# Fitting an antibody Fv to a hemerythrin-like domain

Target D41 lay in a short acidic loop between two helices, and in the starting model four antibody side chains converged on it. The target was a hemerythrin-like domain-containing protein, and the binder was an Fv with a heavy chain (HC) and a light chain (LC). Every structure and outcome here was computed, and no binding was measured.

Target sequence: MSLTIDLDAAGIVALERNHAGLLGLCLTLEEIADSIPFDVDSATCRAVTETLGPLLTEAHRLEEQILFPDFDRNAGSCFAAMMIERLKAEHRCDGLACEEMVKTLETLAEVKCPLPPETVRYMLQGFLEGLRRHVSSERLMIETLLAAKAEGRDVFA

Starting Fv: VH: EVQLLESGGGLVQPGGSLRLSCAASGFRSIDYAMSWVRQAPGKGLELVSDIGPLFLNYATYYSDSVKDRFTISRDDSKNTLYLQMNSLRAEDTAVYYCTVTKLHRILYWGQGTLVTVSS VL: DIQLTQSPSSLSASVGDRVTITCRASQSVREGRNNYLHWYQQKPGKAPKLLIYRASSLQSGVPSRFSGSGSGTDFTLTISSLQPEDFATYYCQHQYRRPPTFGGGTKVEIK

Predicted complex (target, then binder):
Amino acid sequence: MSLTIDLDAAGIVALERNHAGLLGLCLTLEEIADSIPFDVDSATCRAVTETLGPLLTEAHRLEEQILFPDFDRNAGSCFAAMMIERLKAEHRCDGLACEEMVKTLETLAEVKCPLPPETVRYMLQGFLEGLRRHVSSERLMIETLLAAKAEGRDVFA
Amino acid sequence: EVQLLESGGGLVQPGGSLRLSCAASGFRSIDYAMSWVRQAPGKGLELVSDIGPLFLNYATYYSDSVKDRFTISRDDSKNTLYLQMNSLRAEDTAVYYCTVTKLHRILYWGQGTLVTVSS
Amino acid sequence: DIQLTQSPSSLSASVGDRVTITCRASQSVREGRNNYLHWYQQKPGKAPKLLIYRASSLQSGVPSRFSGSGSGTDFTLTISSLQPEDFATYYCQHQYRRPPTFGGGTKVEIK
Repeated sequence: MSLTIDLDAAGIVALERNHAGLLGLCLTLEEIADSIPFDVDSATCRAVTETLGPLLTEAHRLEEQILFPDFDRNAGSCFAAMMIERLKAEHRCDGLACEEMVKTLETLAEVKCPLPPETVRYMLQGFLEGLRRHVSSERLMIETLLAAKAEGRDVFA
Repeated sequence: EVQLLESGGGLVQPGGSLRLSCAASGFRSIDYAMSWVRQAPGKGLELVSDIGPLFLNYATYYSDSVKDRFTISRDDSKNTLYLQMNSLRAEDTAVYYCTVTKLHRILYWGQGTLVTVSS
Repeated sequence: DIQLTQSPSSLSASVGDRVTITCRASQSVREGRNNYLHWYQQKPGKAPKLLIYRASSLQSGVPSRFSGSGSGTDFTLTISSLQPEDFATYYCQHQYRRPPTFGGGTKVEIK
């Protein structure tokens, strides 16, 4: 039996809180990237390694259990299904990217990172920009869904 | 440019209450740790309380001298930090500074607001 | 809690003098490559201002006559050539673990 939960006011608040947390992480990752190689803050790197995984896991849970099912039901189109599958595919890749990012940040914090500084900067920038794009896409999905619900019509009708 | 503007200080009797505010501009308060640091007249600096950014679940800390009497909070929609001070004592008399921590150091300080607790 | 002991509590010096202030922590404030010991300057009637972060890094906009050194538990702030505007009280502060604490301060008076 599939557990599907309608997106309600509490679900929207939870998604928005998670998105705001992810954007704060992106800002912190950008600050770390800007500090490489000589001004790296070890404690900040460690704080990110401790929060990144849990925050992404919660993001994926909220999106796959609440947002995507509600959007699929209320959009009623194959275009919506394609969007959802694309975003789900991103979630599957995010886990591996997160593990790599955590390892890189740990080695950076301990002054054991074997990668060139420019490579680490690129990895951080790529990861944070991907995360920003993902959040932006989901915020647009929420806004579109809420506008359609207020008008009593399909999202892509 | 970053600015921190404290308000709400004043004269209060022992046992009374005050609420301090710190209006922040030039950055998003939701992303940074913020704190209250106080300085009694002629004395050094003392951390009163701090509160973490959203991605650290707003984790809070209180010094033992104010625990259970003071409450730190933030309203990130208004970019504002608060300190609710109850059961005030003479030793709470101080200038109270609002601060922002970036990369594990206090980078920005407000101008301070004076709290005087006396009969 | 980590206690910070500053020395001296006050000093008088002439313009041009080299001034040295020490800070000793009750336990190490080092994590990885970083020593989470910071130095602040406070002029009378003003809020403190960050001078040196993580023991030895100069904050942007701070004159190069200020420098910091040390590791673990023993730290030093140095002013290589004291200027009239350096009359102030200087505080060390750690951000290693909660709670962050401040040293007692060193008041620098210009003769």

Residues are numbered sequentially along each chain, without an antibody numbering scheme. Binder residues carry HC or LC, and all others belong to the target.

At the outset, LC Y36, LC R54, HC L103 and HC H104 surrounded D41, while LC Y53 and LC N34 reached nearby D39 and S42. On the helix running through R17 and E31, HC L54 and HC F55 covered a patch of small residues, and HC Y32 and HC K102 met E31. Each candidate was made from, and compared with, the best design so far, called the working design.

## 1. HC F55Y + LC Y36W

For this variant, predicted affinity fell steeply, and no reliable pose emerged. HC F55, in CDR-H2, had rested on G21, G24, L25 and T51. LC Y36, in CDR-L1, had hydrogen-bonded to D41 and the backbone of S42 and A43. Tyrosine may have put a hydroxyl into a largely nonpolar patch, while tryptophan removed one from a polar network. Their effects could not be separated, and neither swap was kept.

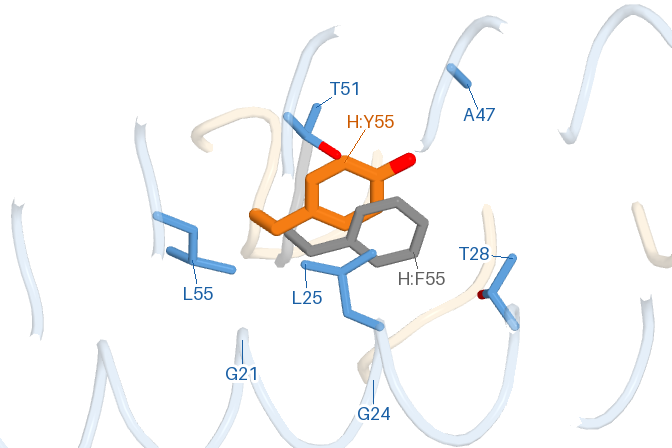
HC F55Y laid onto the earlier pose near G21, G24, L25 and T51, with the old side chain gray, the new one orange and target residues blue. Each close-up shows one of several predicted models, with close polar atoms joined by dashes; some don't hold up in repeat predictions, and the text doesn't count them.

## 2. HC Y32R

This candidate was expected to bind more tightly than the working design. In CDR-H1, tyrosine had leaned on L27 and hydrogen-bonded to E31, whereas arginine formed a salt bridge with E31. Pairing the charges apparently outweighed both the lost packing and the loss of hydrogen bonds from HC H104 to D41 and T44. This became the working design.

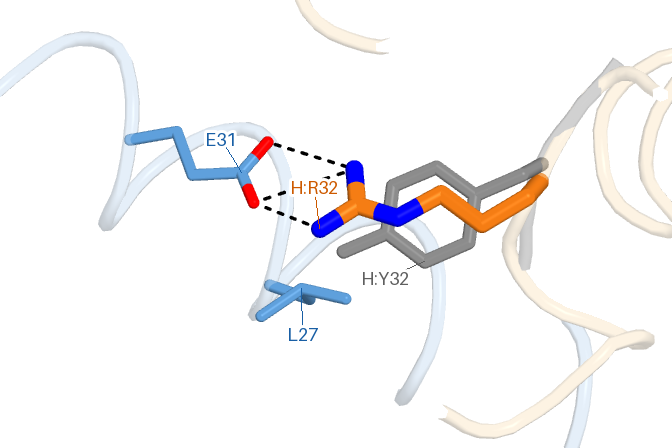
HC Y32R beside target L27 and E31.

## 3. HC L54N + HC F55R

With these swaps, modelled binding appeared greatly diminished. HC L54 had covered R17, A20 and G21, and HC F55 had covered G21, G24, L25 and T28. Their replacements could not be placed with confidence. Glycine and alanine leave flat stretches on a helix that suit nonpolar side chains, so making both positions polar at once probably spoiled the fit. The pair was discarded.

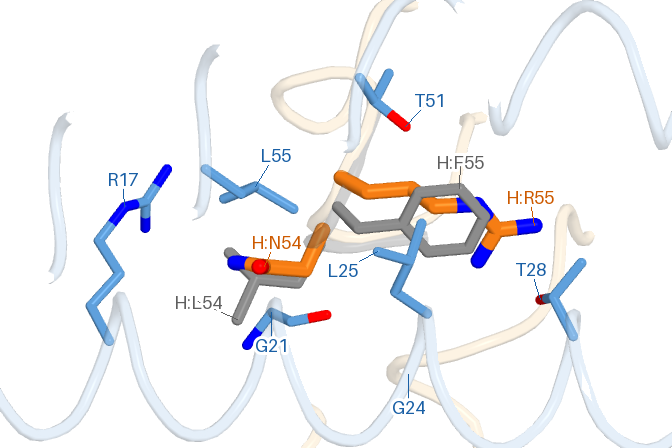
HC L54N + HC F55R laid onto the earlier pose, with target R17, G21, G24, L25 and T28.

## 4. HC T101D

Carrying this swap, the Fv was predicted to bind about as before. Neither threonine nor aspartate at this CDR-H3 position touched the target consistently, which may explain why the new charge was tolerated. HC L103 gained packing on D41 without evident benefit, and threonine stayed.

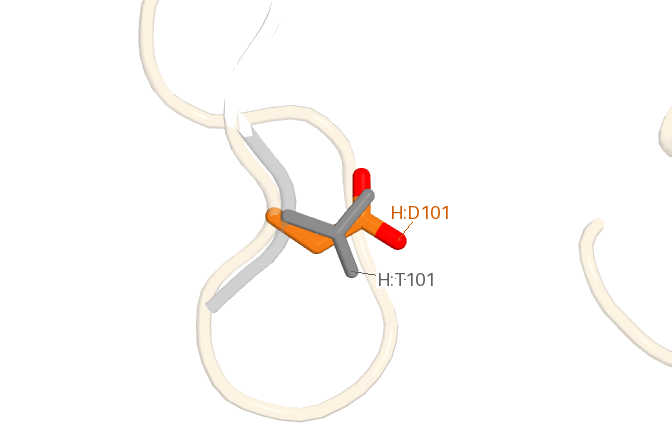
HC T101D, with no target residue close enough to draw.

## 5. HC R32M

Computed affinity for the target dropped sharply. Methionine is long and flexible like arginine but uncharged, and it replaced the E31 salt bridge with no lasting contact. HC H104 recovered its hydrogen bonds to D41 and T44, and LC R54 gained packing on D39, but these did not compensate. The single swap suggested that charge mattered more than reach here. Arginine was retained.

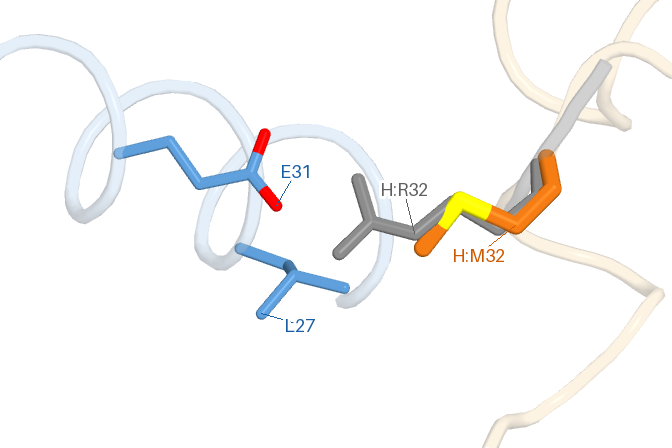
HC R32M beside target L27 and E31.

## 6. LC Y53P

This candidate was expected to bind less tightly. Although a framework residue, LC Y53 had packed against D39 and hydrogen-bonded to it. Proline did neither, and neighboring LC R54 lost its salt bridge to D41, suggesting that the tyrosine also helped position it. Extra contacts from HC L103 and HC H104 to the D41 and T44 region did not rescue the swap, which was dropped.

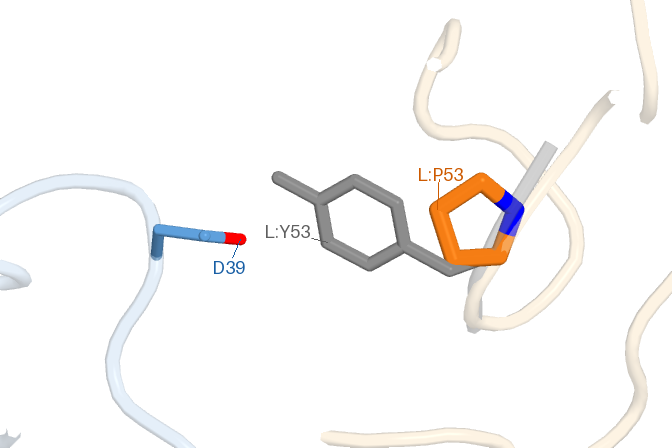
LC Y53P beside target D39.

## 7. HC L54F + LC Y53E

In the presence of this pair, predicted binding was much weaker. Phenylalanine covered the same R17, A20 and G21 as leucine had. Glutamate lost the contacts with D39 and plausibly met repulsion from the acidic loop. LC R54 again lost its D41 salt bridge, and LC N34 traded its bonds to S42 for one to the V40 backbone. The damage pointed toward the LC swap, although the HC swap was never tested alone. Neither was kept.

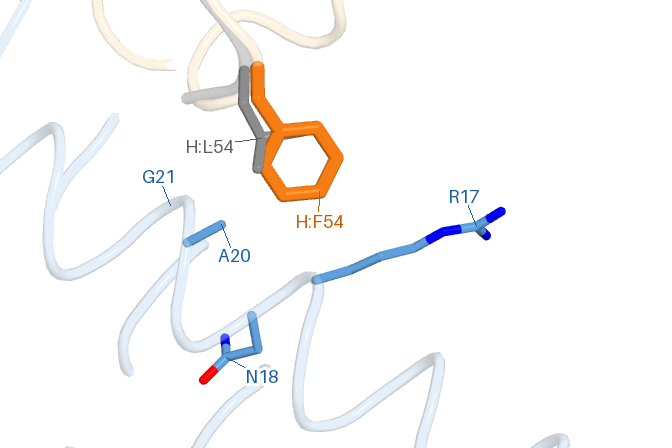
HC L54F against target R17, N18, A20 and G21.

## 8. HC I30L + LC S57G

So altered, the Fv bound far less readily in the model. HC I30 had only grazed A20, and leucine made no stable contact. LC position 57, in CDR-L2, stayed clear of the target before and after. Elsewhere, HC D31 left L27, and HC R28 gained a salt bridge to E30 while approaching the like charge of R132. These shifts did not clearly explain so large a loss. Both swaps were rejected.

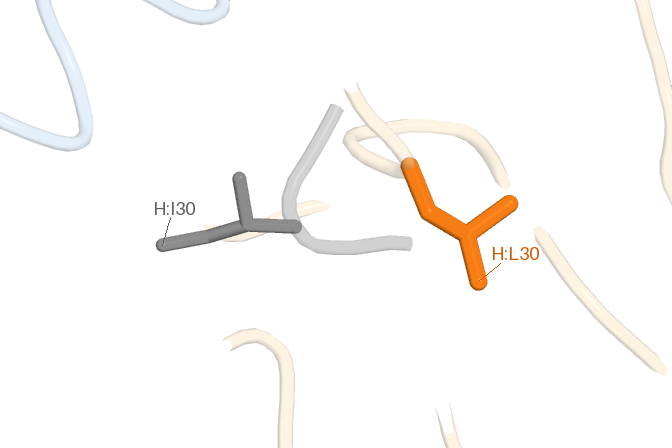
HC I30L, with the old binder laid onto the new pose and no target residue close enough to draw.

## 9. LC Y36R

Predicted affinity fell heavily, and the complex had no dependable pose. Arginine might seem a natural partner for D41, but the tyrosine had packed on D41 and A43 while hydrogen-bonding to D41 and two backbone positions. That probably required a rigid ring with a precisely placed hydroxyl, which neither arginine nor the earlier tryptophan supplied. Tyrosine stayed.

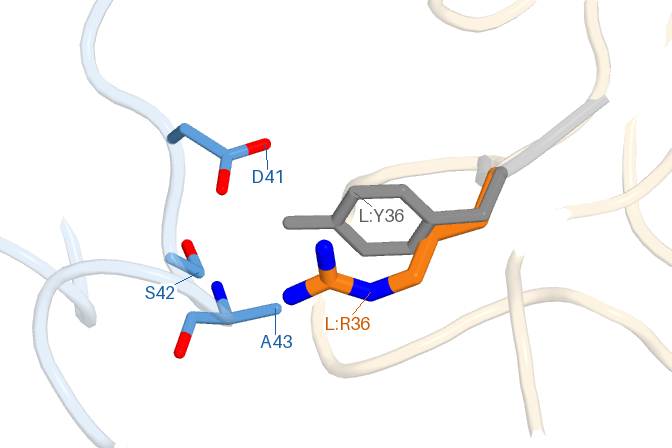
LC Y36R laid onto the earlier pose, beside target D41, S42 and A43.

## 10. HC R32N + LC N34I

This variant was expected to bind much less tightly, and its pose was uncertain. Asparagine could not reproduce the salt bridge from HC R32 to E31. Isoleucine lacked the amide with which LC N34, in CDR-L1, had bonded to the side chain and backbone of S42. Either loss could have contributed, and neither swap was adopted.

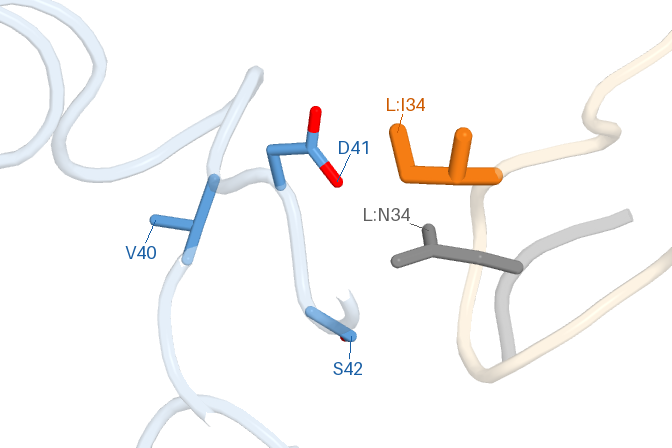
LC N34I near target V40, D41 and S42.

## 11. HC I30F + LC R54V

With these swaps, computed binding appeared diminished. LC R54, in CDR-L2, had formed salt bridges with D39 and D41 and a hydrogen bond to the D39 backbone, all of which valine gave up. Phenylalanine lost the faint touch of HC I30 on A20, while HC D31 left L27 and HC F55 left G24. New packing on V40, D41 and A43 did not offset this. The missing charge was a likely, though unisolated, cause, and the pair was dropped.

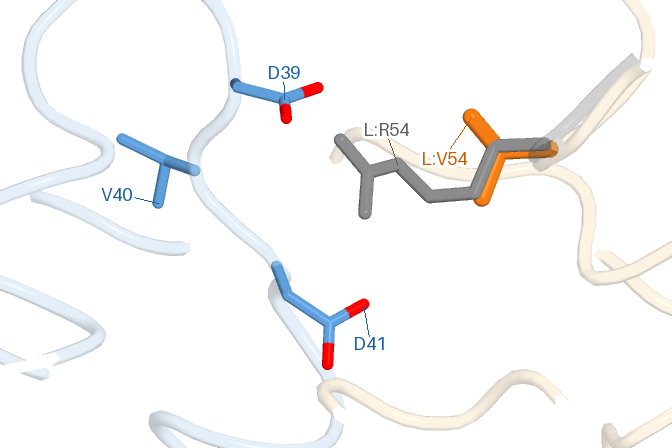
LC R54V beside target D39, V40 and D41.

## 12. LC P100S

The Fv was predicted to bind about as readily as before. This CDR-L3 position made no sustained target contact with either side chain, so the swap had little to act on. Proline was retained.

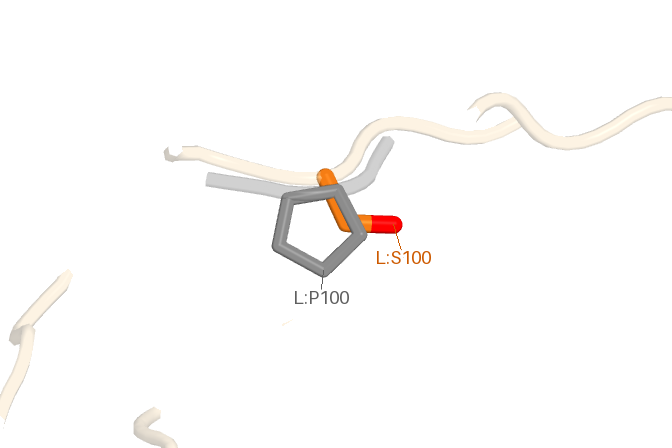
LC P100S, with no target residue close enough to draw.

## 13. HC S29A + HC L54H

For this variant, predicted affinity rose. Histidine kept the packing on R17 and A20, gave up G21, and added a hydrogen bond to the R17 backbone. HC L56 gained packing on A47, HC L103 packed on D41, and HC H104 bonded to T44 again. A ring able to both pack and hydrogen-bond plausibly suited this spot. HC position 29 had no steady contact in either form, but an indirect contribution could not be excluded. Both swaps entered the working design.

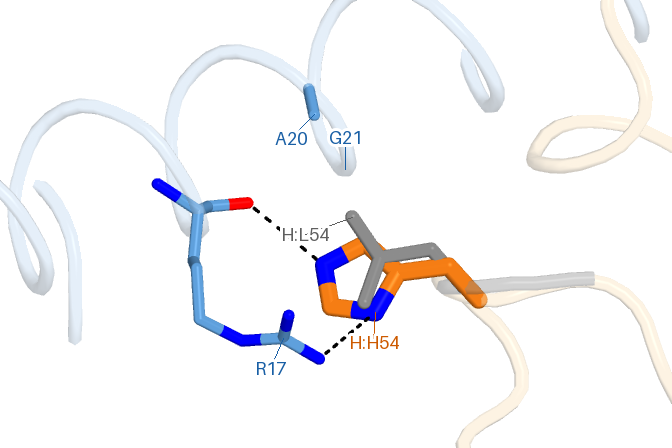
HC L54H against target R17, A20 and G21.

## 14. HC R105L + LC N34F

This candidate was expected to bind far less tightly, and no trustworthy pose was found. HC R105, in CDR-H3, had only brushed D39, but leucine removed a positive charge beside the acidic loop. Phenylalanine put a bulky ring where LC N34 had bonded to S42. As in candidate 10, a nonpolar residue here accompanied a large loss, though again alongside another swap. Neither was kept.

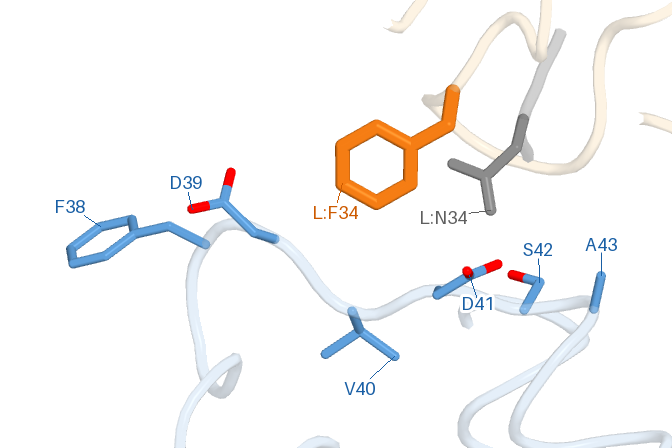
LC N34F beside the target stretch from F38 to A43.

## What the predictions favored

The best design was candidate 13, carrying HC S29A + HC Y32R + HC L54H. It had a confidently modelled interface and was predicted to bind far better than the starting Fv.

Final Fv: VH: EVQLLESGGGLVQPGGSLRLSCAASGFRAIDRAMSWVRQAPGKGLELVSDIGPHFLNYATYYSDSVKDRFTISRDDSKNTLYLQMNSLRAEDTAVYYCTVTKLHRILYWGQGTLVTVSS VL: DIQLTQSPSSLSASVGDRVTITCRASQSVREGRNNYLHWYQQKPGKAPKLLIYRASSLQSGVPSRFSGSGSGTDFTLTISSLQPEDFATYYCQHQYRRPPTFGGGTKVEIK

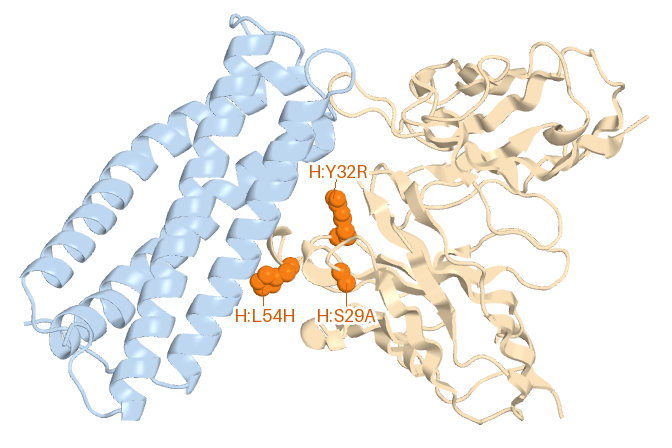
The whole final complex, with the target pale blue, the binder pale orange and side chains that differ from the start as orange spheres.

Along the R17 to E31 helix, the predictions favored positive charge facing E31, supplied by HC R32 and HC K102. They also favored a flat nonpolar ring, HC F55, over G21 and G24, and a side chain that both packed and hydrogen-bonded at R17, as HC H54 did.

Around D39 to A43, they favored precisely placed polar groups: tyrosines at LC 36 and LC 53, an amide at LC 34, and an arginine at LC 54 spanning both aspartates. HC L103 and HC H104 added contacts with D41, A43 and T44.

The changes to avoid were removing the charge at HC 32, replacing either LC tyrosine and, on the weaker evidence of paired swaps, making LC 34 or LC 54 nonpolar or HC 55 more polar. Swaps at HC 101 and LC 100, which lacked steady target contacts, brought no predicted gain.